The target is an acylphosphatase from Heteroconchia, a small enzyme of a family that hydrolyzes acyl phosphates.

Target sequence: MTDYPNYTDPSRFLSVDFEIVGLVQGVFFRKYALHAANKLGVTGWIKNTRTGGITGNIQGDKGRVALMKEWLCTVGSPQCVILACKFSNERELINLDHHHFTISPSDW

The site spans helical surface, a loop and a neighboring strand, and the binder is a nanobody (VHH) of 116 residues.

Starting sequence: QLQLVESGGGLVQAGGSMRLSCAASGTLSPAVMGWHRQAPGKQRELVAKIFVDITFYDDSVKGRFTISRDNTKNTVYLQMNSLKVEDTAVYYCAAATAERPGTLYWGQGTQVTVSS

A model of the two together, with the target as the first chain:
Amino acid sequence: MTDYPNYTDPSRFLSVDFEIVGLVQGVFFRKYALHAANKLGVTGWIKNTRTGGITGNIQGDKGRVALMKEWLCTVGSPQCVILACKFSNERELINLDHHHFTISPSDW
Amino acid sequence: QLQLVESGGGLVQAGGSMRLSCAASGTLSPAVMGWHRQAPGKQRELVAKIFVDITFYDDSVKGRFTISRDNTKNTVYLQMNSLKVEDTAVYYCAAATAERPGTLYWGQGTQVTVSS
């Protein structure tokens, strides 16, 4: 049995796309998500969809991404109604693609 | 399933303090927990909620109420200070889980009465 620590993991970040379904537009969802992403320490982006939902991407430390996924599915903004959350394109990253969490211009 | 049990309500003089507790039990672990209240003749309204260390407070209670959570006991607390007569309501614990988005679990409520 070796006492040597595992020197590094080759992948330290996770990237995942999301879609939130419900009464989530016009209730400041993206504003509260920006605040939560900054507090939890994840990057990425968020926007409204044409179908009335929310979509985006989150990246960061795997534990922090897991917390943001829970926030997206359970908390949202004070007046939202979250009916479903979907995650896709989950992949490991060595380096982040995004350095900030931003609200997409297409949905202001 | 998830069950929520509130405690700590009662009668208190205006200007006083009270602490509510809500313990969650069952097979699901709550991601978010919080408090709503319903005054006589009014609709139930969100008072405060907490996810990890992210908190929200209704404007009417900011600076007077503090929500906190002990994740080792799955228990949420509401410290209510500088109580006003208009804080009189039935207070309900609420929780949501990531496994069932769109489902909000409720306690049975505890009465808080603030007398002048």

Numbering runs sequentially along each chain and follows no antibody scheme. On the target, the helical part includes Ala36, Lys39, Leu40, Leu67, Glu70, Trp71 and Cys73 to Val75; the loop holds Pro78, and the strand contributes Ile82 to Cys85. All structures here are computed, and every effect on binding is judged from a model's assessment of the predicted interface, without any measurement.

Trial 1. In the starting design, which is the first baseline, CDR1 residue Ser29 has no steady contact with the target. What does arginine in place of Ser29 do?

Prediction: The calculation strongly favors the mutation, and it enters the baseline. Arg29 forms a salt bridge with target Glu70, probably because its long, positively charged side chain reaches a carboxylate that serine cannot.

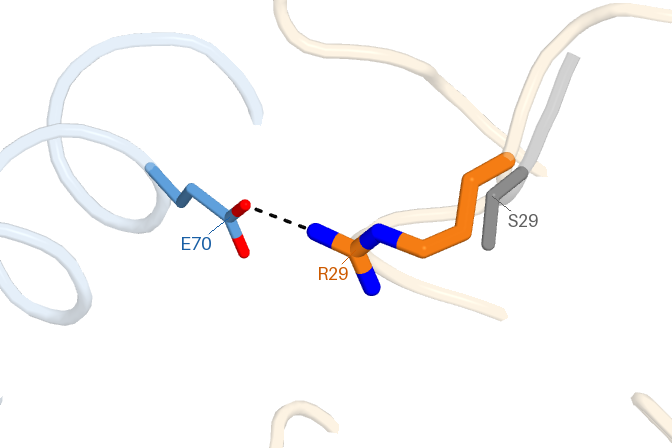
Arginine (orange) in place of Ser29 (gray), with target Glu70 in blue. Each close-up shows one of several predicted models, with close polar atoms joined by dashes; the text goes by what most predictions agree on, which may be fewer bonds.

Trial 2. Ile54 in CDR2 rests against target Ala36, Lys39 and Leu40. How does glutamate in place of Ile54 fare?

Prediction: Predicted binding is far weaker, so Ile54 stays. The model cannot place this variant with confidence. Despite the nearby target lysine, the patch is largely nonpolar, and burying a carboxylate there is probably costly.

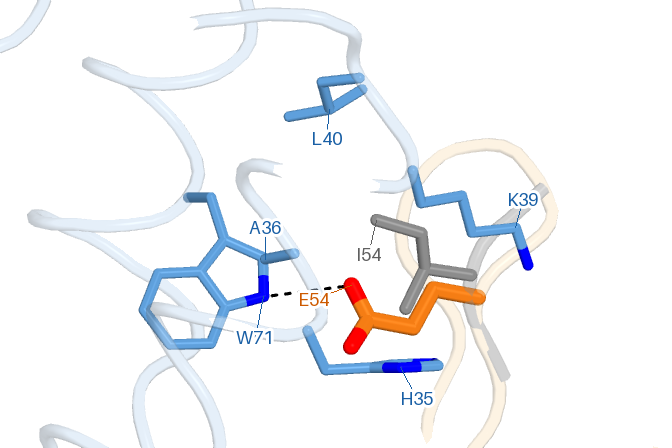
Glutamate in place of Ile54, with target Ala36, Lys39 and Leu40.

Trial 3. The binder's Arg29 pairs with target Glu70. What follows from lysine in place of Arg29?

Prediction: The mutation is predicted to diminish binding and is dropped. Lys29 keeps the charge but finds no lasting contact. Arginine's longer reach and broad guanidinium group, which can donate several hydrogen bonds, may be what sustains the pairing.

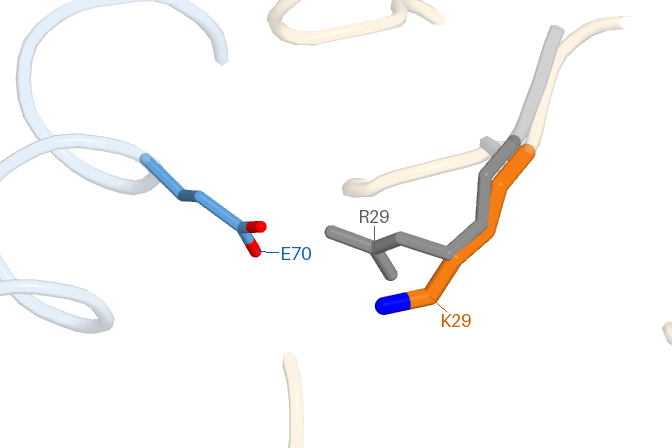
Lysine in place of Arg29, with target Glu70.

Trial 4. Val32 in CDR1 lies against target Thr74 and Val75. What is the effect of serine in place of Val32?

Prediction: Predicted binding is stronger, and Ser32 joins Arg29 in the baseline. Valine's packing gives way to a hydrogen bond with the backbone of target Thr74, which suggests that a compact polar group can suit this spot.

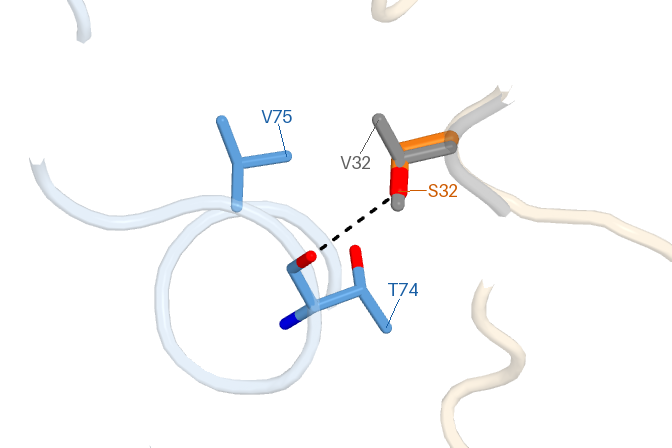
Serine in place of Val32, with target Thr74 and Val75.

Trial 5. Ala98 in CDR3 only grazes target Glu70 and Thr74. How does asparagine in place of Ala98 compare?

Prediction: It is disfavored by the calculation, and alanine remains. Asn98 does make fuller contact with target Glu70, so the contacts alone do not explain the result.

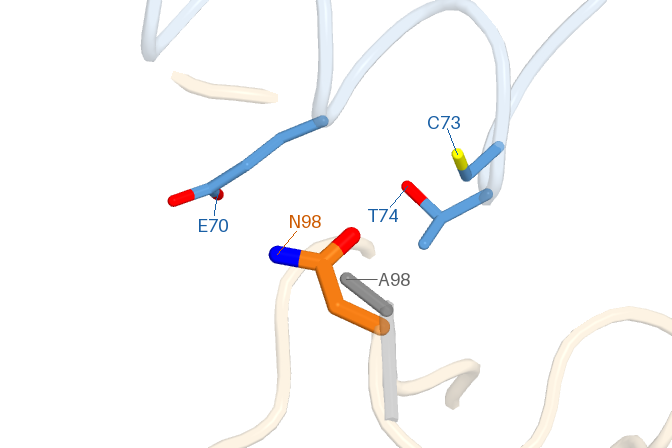
Asparagine in place of Ala98, with target Glu70, Cys73 and Thr74.

Trial 6. Phe51 in CDR2 sits among target Leu67, Glu70, Trp71 and Val75. What happens with methionine in place of Phe51?

Prediction: Binding is predicted to diminish sharply, and the baseline keeps Phe51. No reliable arrangement of the complex emerges. Methionine is hydrophobic too, but its flexible chain probably cannot fill this space as a flat, rigid ring does.

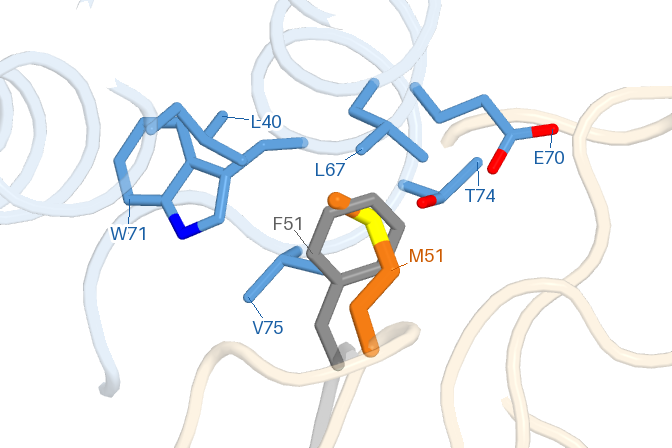
Methionine in place of Phe51, with target Leu67, Glu70, Trp71 and Val75.

Trial 7. The binder's Ser32 hydrogen-bonds to the backbone of target Thr74. What comes of alanine in place of Ser32?

Prediction: The calculation disfavors it, so serine stays. Ala32 touches target Thr74 without the hydrogen bond. Since alanine is serine minus the hydroxyl, serine seems to offer more than small size.

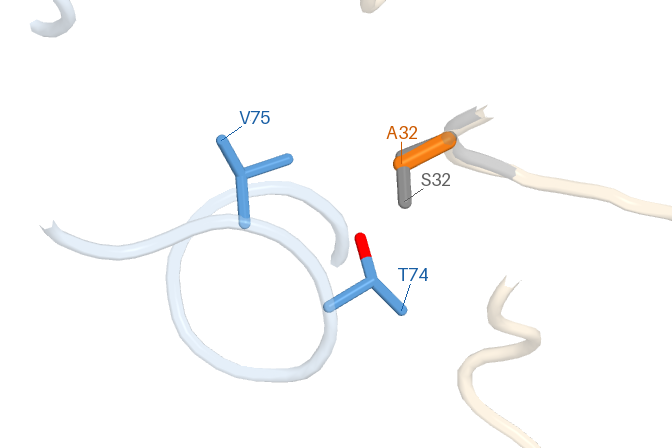
Alanine in place of Ser32, with target Thr74 and Val75.

Trial 8. Gly102 in CDR3 shares a backbone-to-backbone hydrogen bond with target Ile82. What does aspartate in place of Gly102 do?

Prediction: Predicted binding is much weaker, and glycine is retained. The variant's position on the target is uncertain. A close approach to the target strand may leave no room for a side chain, or may need a backbone shape that glycine adopts most easily.

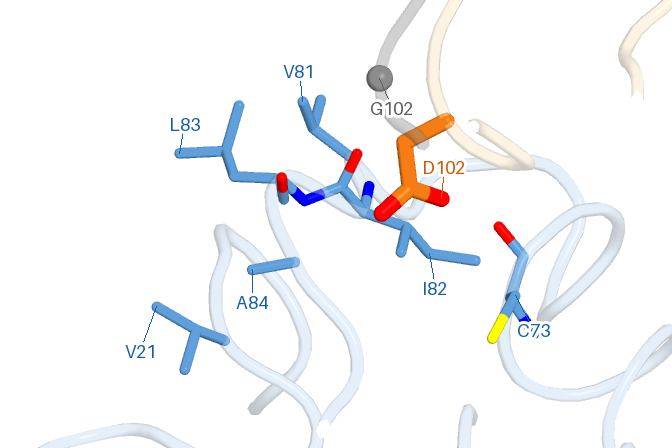
Aspartate in place of Gly102, laid onto the earlier design's pose, with target Val81, Ile82 and Leu83.

Trial 9. In CDR1, Ala31 contacts target Glu70 and Thr74, while Ser32 bonds to the backbone of that threonine. What results from glycine in place of Ala31 together with tyrosine in place of Ser32?

Prediction: The pair is heavily disfavored by the calculation, and neither mutation is kept. There is no trustworthy model of the complex. Lost packing at glycine or crowding by tyrosine could be responsible, and this trial cannot separate them.

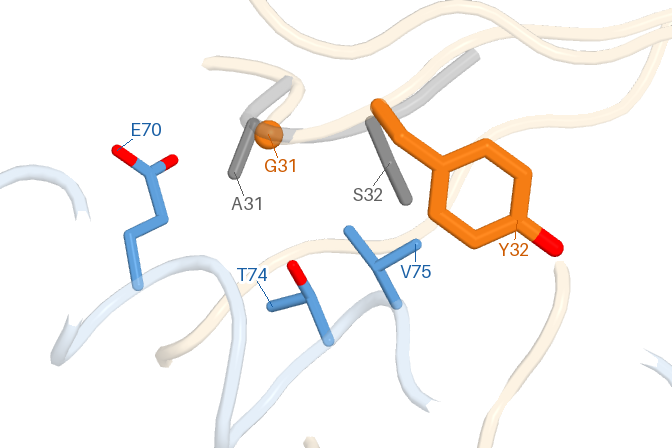
Glycine in place of Ala31 and tyrosine in place of Ser32, with target Glu70, Thr74 and Val75.

Trial 10. The baseline still has Ser32 bonded to the backbone of target Thr74. How does tyrosine in place of Ser32 fare alone?

Prediction: Predicted binding is far weaker, leaving the baseline unchanged. Again the binder cannot be placed confidently, plausibly because the ring is too bulky. Tyrosine is enough to account for the previous result, and the effect of Gly31 in the binder remains unknown.

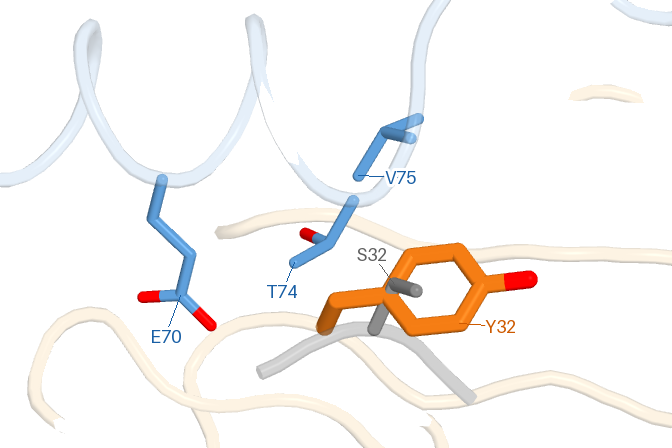
Tyrosine in place of Ser32, with target Glu70, Thr74 and Val75.

Trial 11. Thr97 in CDR3 just brushes target Thr74. What is the effect of isoleucine in place of Thr97?

Prediction: Predicted binding is about the same, and the baseline keeps threonine. Ile97 makes equally marginal contact, so the choice between a polar and a nonpolar branched side chain seems to matter little here.

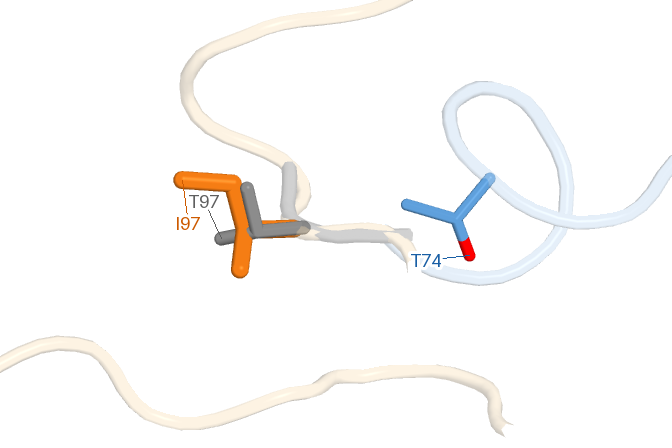
Isoleucine in place of Thr97, with target Thr74.

Trial 12. Arg29 in CDR1 makes a salt bridge to target Glu70. What happens with alanine in place of Arg29?

Prediction: The calculation strongly disfavors the mutation, and it is set aside. Short and uncharged, Ala29 has no stable contact with the target, making the missing salt bridge the likely cause.

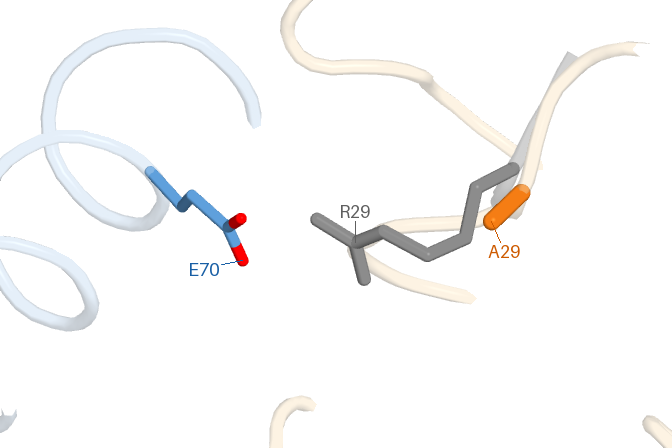
Alanine in place of Arg29, with target Glu70.

Trial 13. The binder's Ser32 meets the target through a hydrogen bond to the Thr74 backbone. How does asparagine in place of Ser32 compare?

Prediction: It is predicted to diminish binding greatly and is not adopted. Asn32 keeps the hydrogen bond and presses against target Thr74 and Val75. Elsewhere, the binder's Ala31 gains a backbone hydrogen bond to target Glu70, and its Ala98 meets target Cys73. However, the Arg29 salt bridge disappears, Ala31 leaves target Thr74, and framework Leu46 leaves target Pro78. The binder appears to shift, trading valuable contacts for lesser ones.

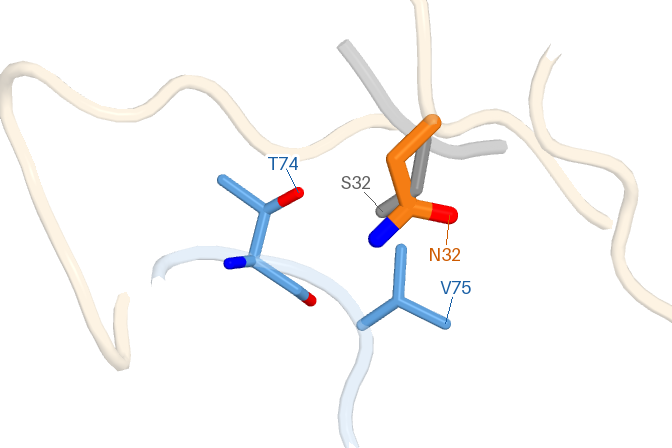
Asparagine in place of Ser32, with target Thr74 and Val75.

Trial 14. The binder's Phe51 contacts target Leu67, Glu70, Trp71 and Val75. What follows from valine in place of Phe51?

Prediction: Much weaker binding is predicted, so phenylalanine stays. As with methionine, the model settles on no dependable placement. Valine is probably too short to cover the patch, and hydrophobicity alone again seems insufficient.

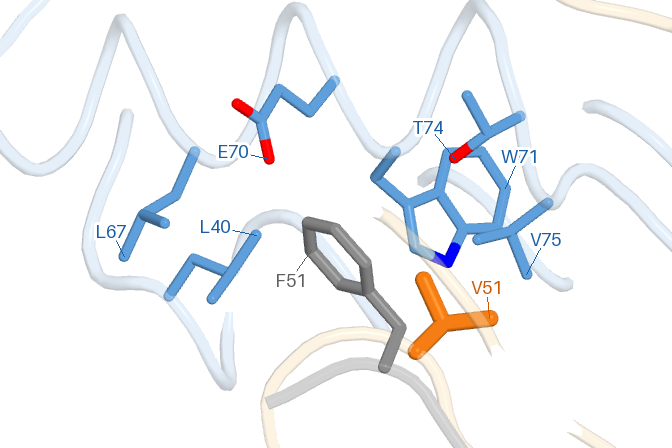
Valine in place of Phe51, laid onto the earlier design's pose, with target Leu67, Glu70, Trp71 and Val75.

Trial 15. Ala31 in CDR1 nestles against target Glu70 and Thr74. What does lysine in place of Ala31 do?

Prediction: The calculation disfavors it by a wide margin, and alanine remains. Lys31 keeps those contacts and forms a salt bridge with target Glu70, while the binder's Ser32 gains packing against target Thr74. But Arg29 loses its own salt bridge, and Val52 in CDR2 parts from target Leu67. Lysine may be displacing arginine from a more useful pairing.

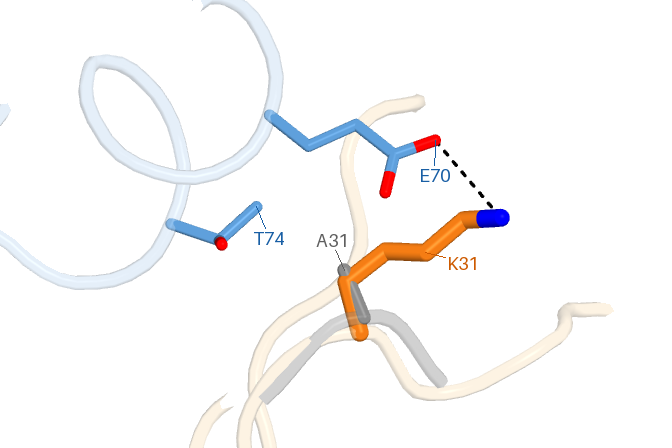
Lysine in place of Ala31, with target Glu70 and Thr74.

Trial 16. Ser32 in CDR1 bonds to the backbone of target Thr74, and Pro101 in CDR3 touches target Cys85. What results from aspartate in place of Ser32 together with valine in place of Pro101?

Prediction: The pair is predicted to boost binding, and both mutations enter the baseline. Asp32 lies against target Thr74 and Val75 without serine's hydrogen bond, and Val101 reaches target Ala84 as well as Cys85. Lys49 in CDR2 stops packing against target Val75. Broader nonpolar contact with the strand may help, but neither mutation is tested alone, so neither can take the credit.

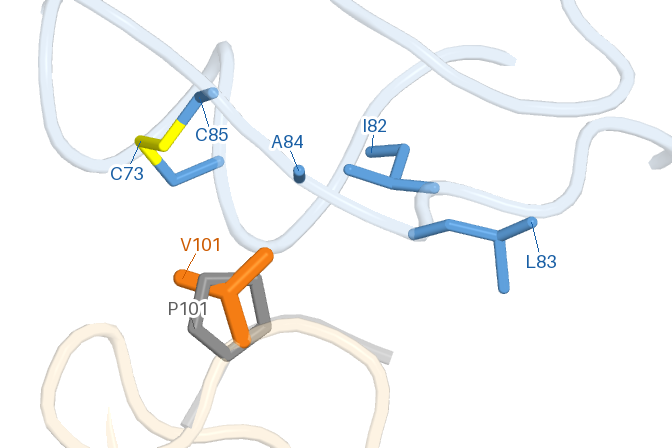
Valine in place of Pro101, with target Ile82, Leu83, Ala84 and Cys85.

Trial 17. In this baseline, Arg29 still pairs with target Glu70. How does leucine in place of Arg29 fare?

Prediction: Predicted binding is far weaker, and arginine is kept. Leu29 makes no persistent contact, and the binder's Asp32 loses touch with target Thr74. Nonpolar bulk apparently cannot replace the salt bridge, which may also steady the rest of CDR1.

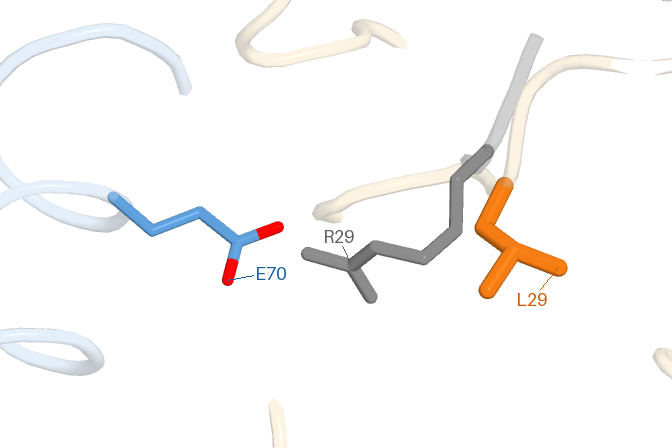
Leucine in place of Arg29, with target Glu70.

The best design overall comes from trial 16. It differs from the start by Arg29, Asp32 and Val101, its interface is modelled with confidence, and its predicted binding is far stronger.

Final sequence: QLQLVESGGGLVQAGGSMRLSCAASGTLRPADMGWHRQAPGKQRELVAKIFVDITFYDDSVKGRFTISRDNTKNTVYLQMNSLKVEDTAVYYCAAATAERVGTLYWGQGTQVTVSS

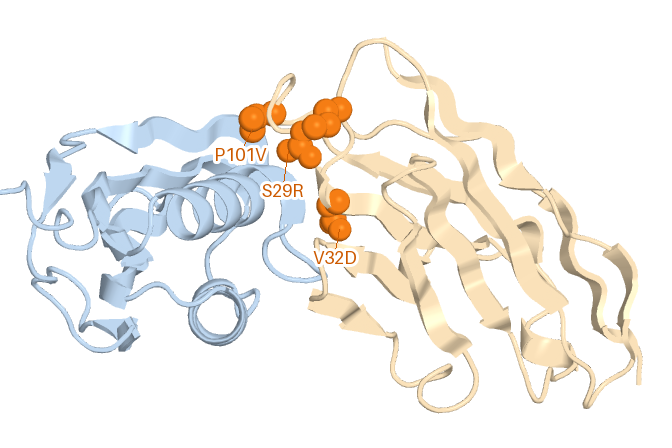
The whole final complex, with the target in pale blue, the binder in pale orange and the side chains that differ from the start as orange spheres.

Against this target, the predictions favor a binder that combines a salt bridge with closely fitted nonpolar packing on the helices. Arginine at binder position 29 engages target Glu70, which serine, lysine, alanine and leucine do not. In CDR2, they favor aromatic Phe51 against target Leu67, Glu70, Trp71 and Val75, and hydrophobic Ile54 against target Ala36, Lys39 and Leu40. Other binder contacts in the final model go untested: Leu46 and Phe56 on target Pro78, Ala96 on target Thr74, and Lys49 hydrogen-bonded to the backbone of target Val75.

Near target Thr74, the calculation prefers alanine at binder position 31 and, at position 32, either serine or aspartate accompanied by Val101. Asparagine resembles aspartate in size and bonds to the same backbone as serine, yet fares poorly, so neither property alone defines a good fit. Along the target strand, the favored design carries nonpolar Val101 and keeps Gly102.

The predictions argue against acidic residues at binder positions 54 and 102, methionine or valine at 51, tyrosine or asparagine at 32, lysine at 31 and asparagine at 98. They also warn against gaining new contacts at the expense of the salt bridge between the binder's Arg29 and target Glu70.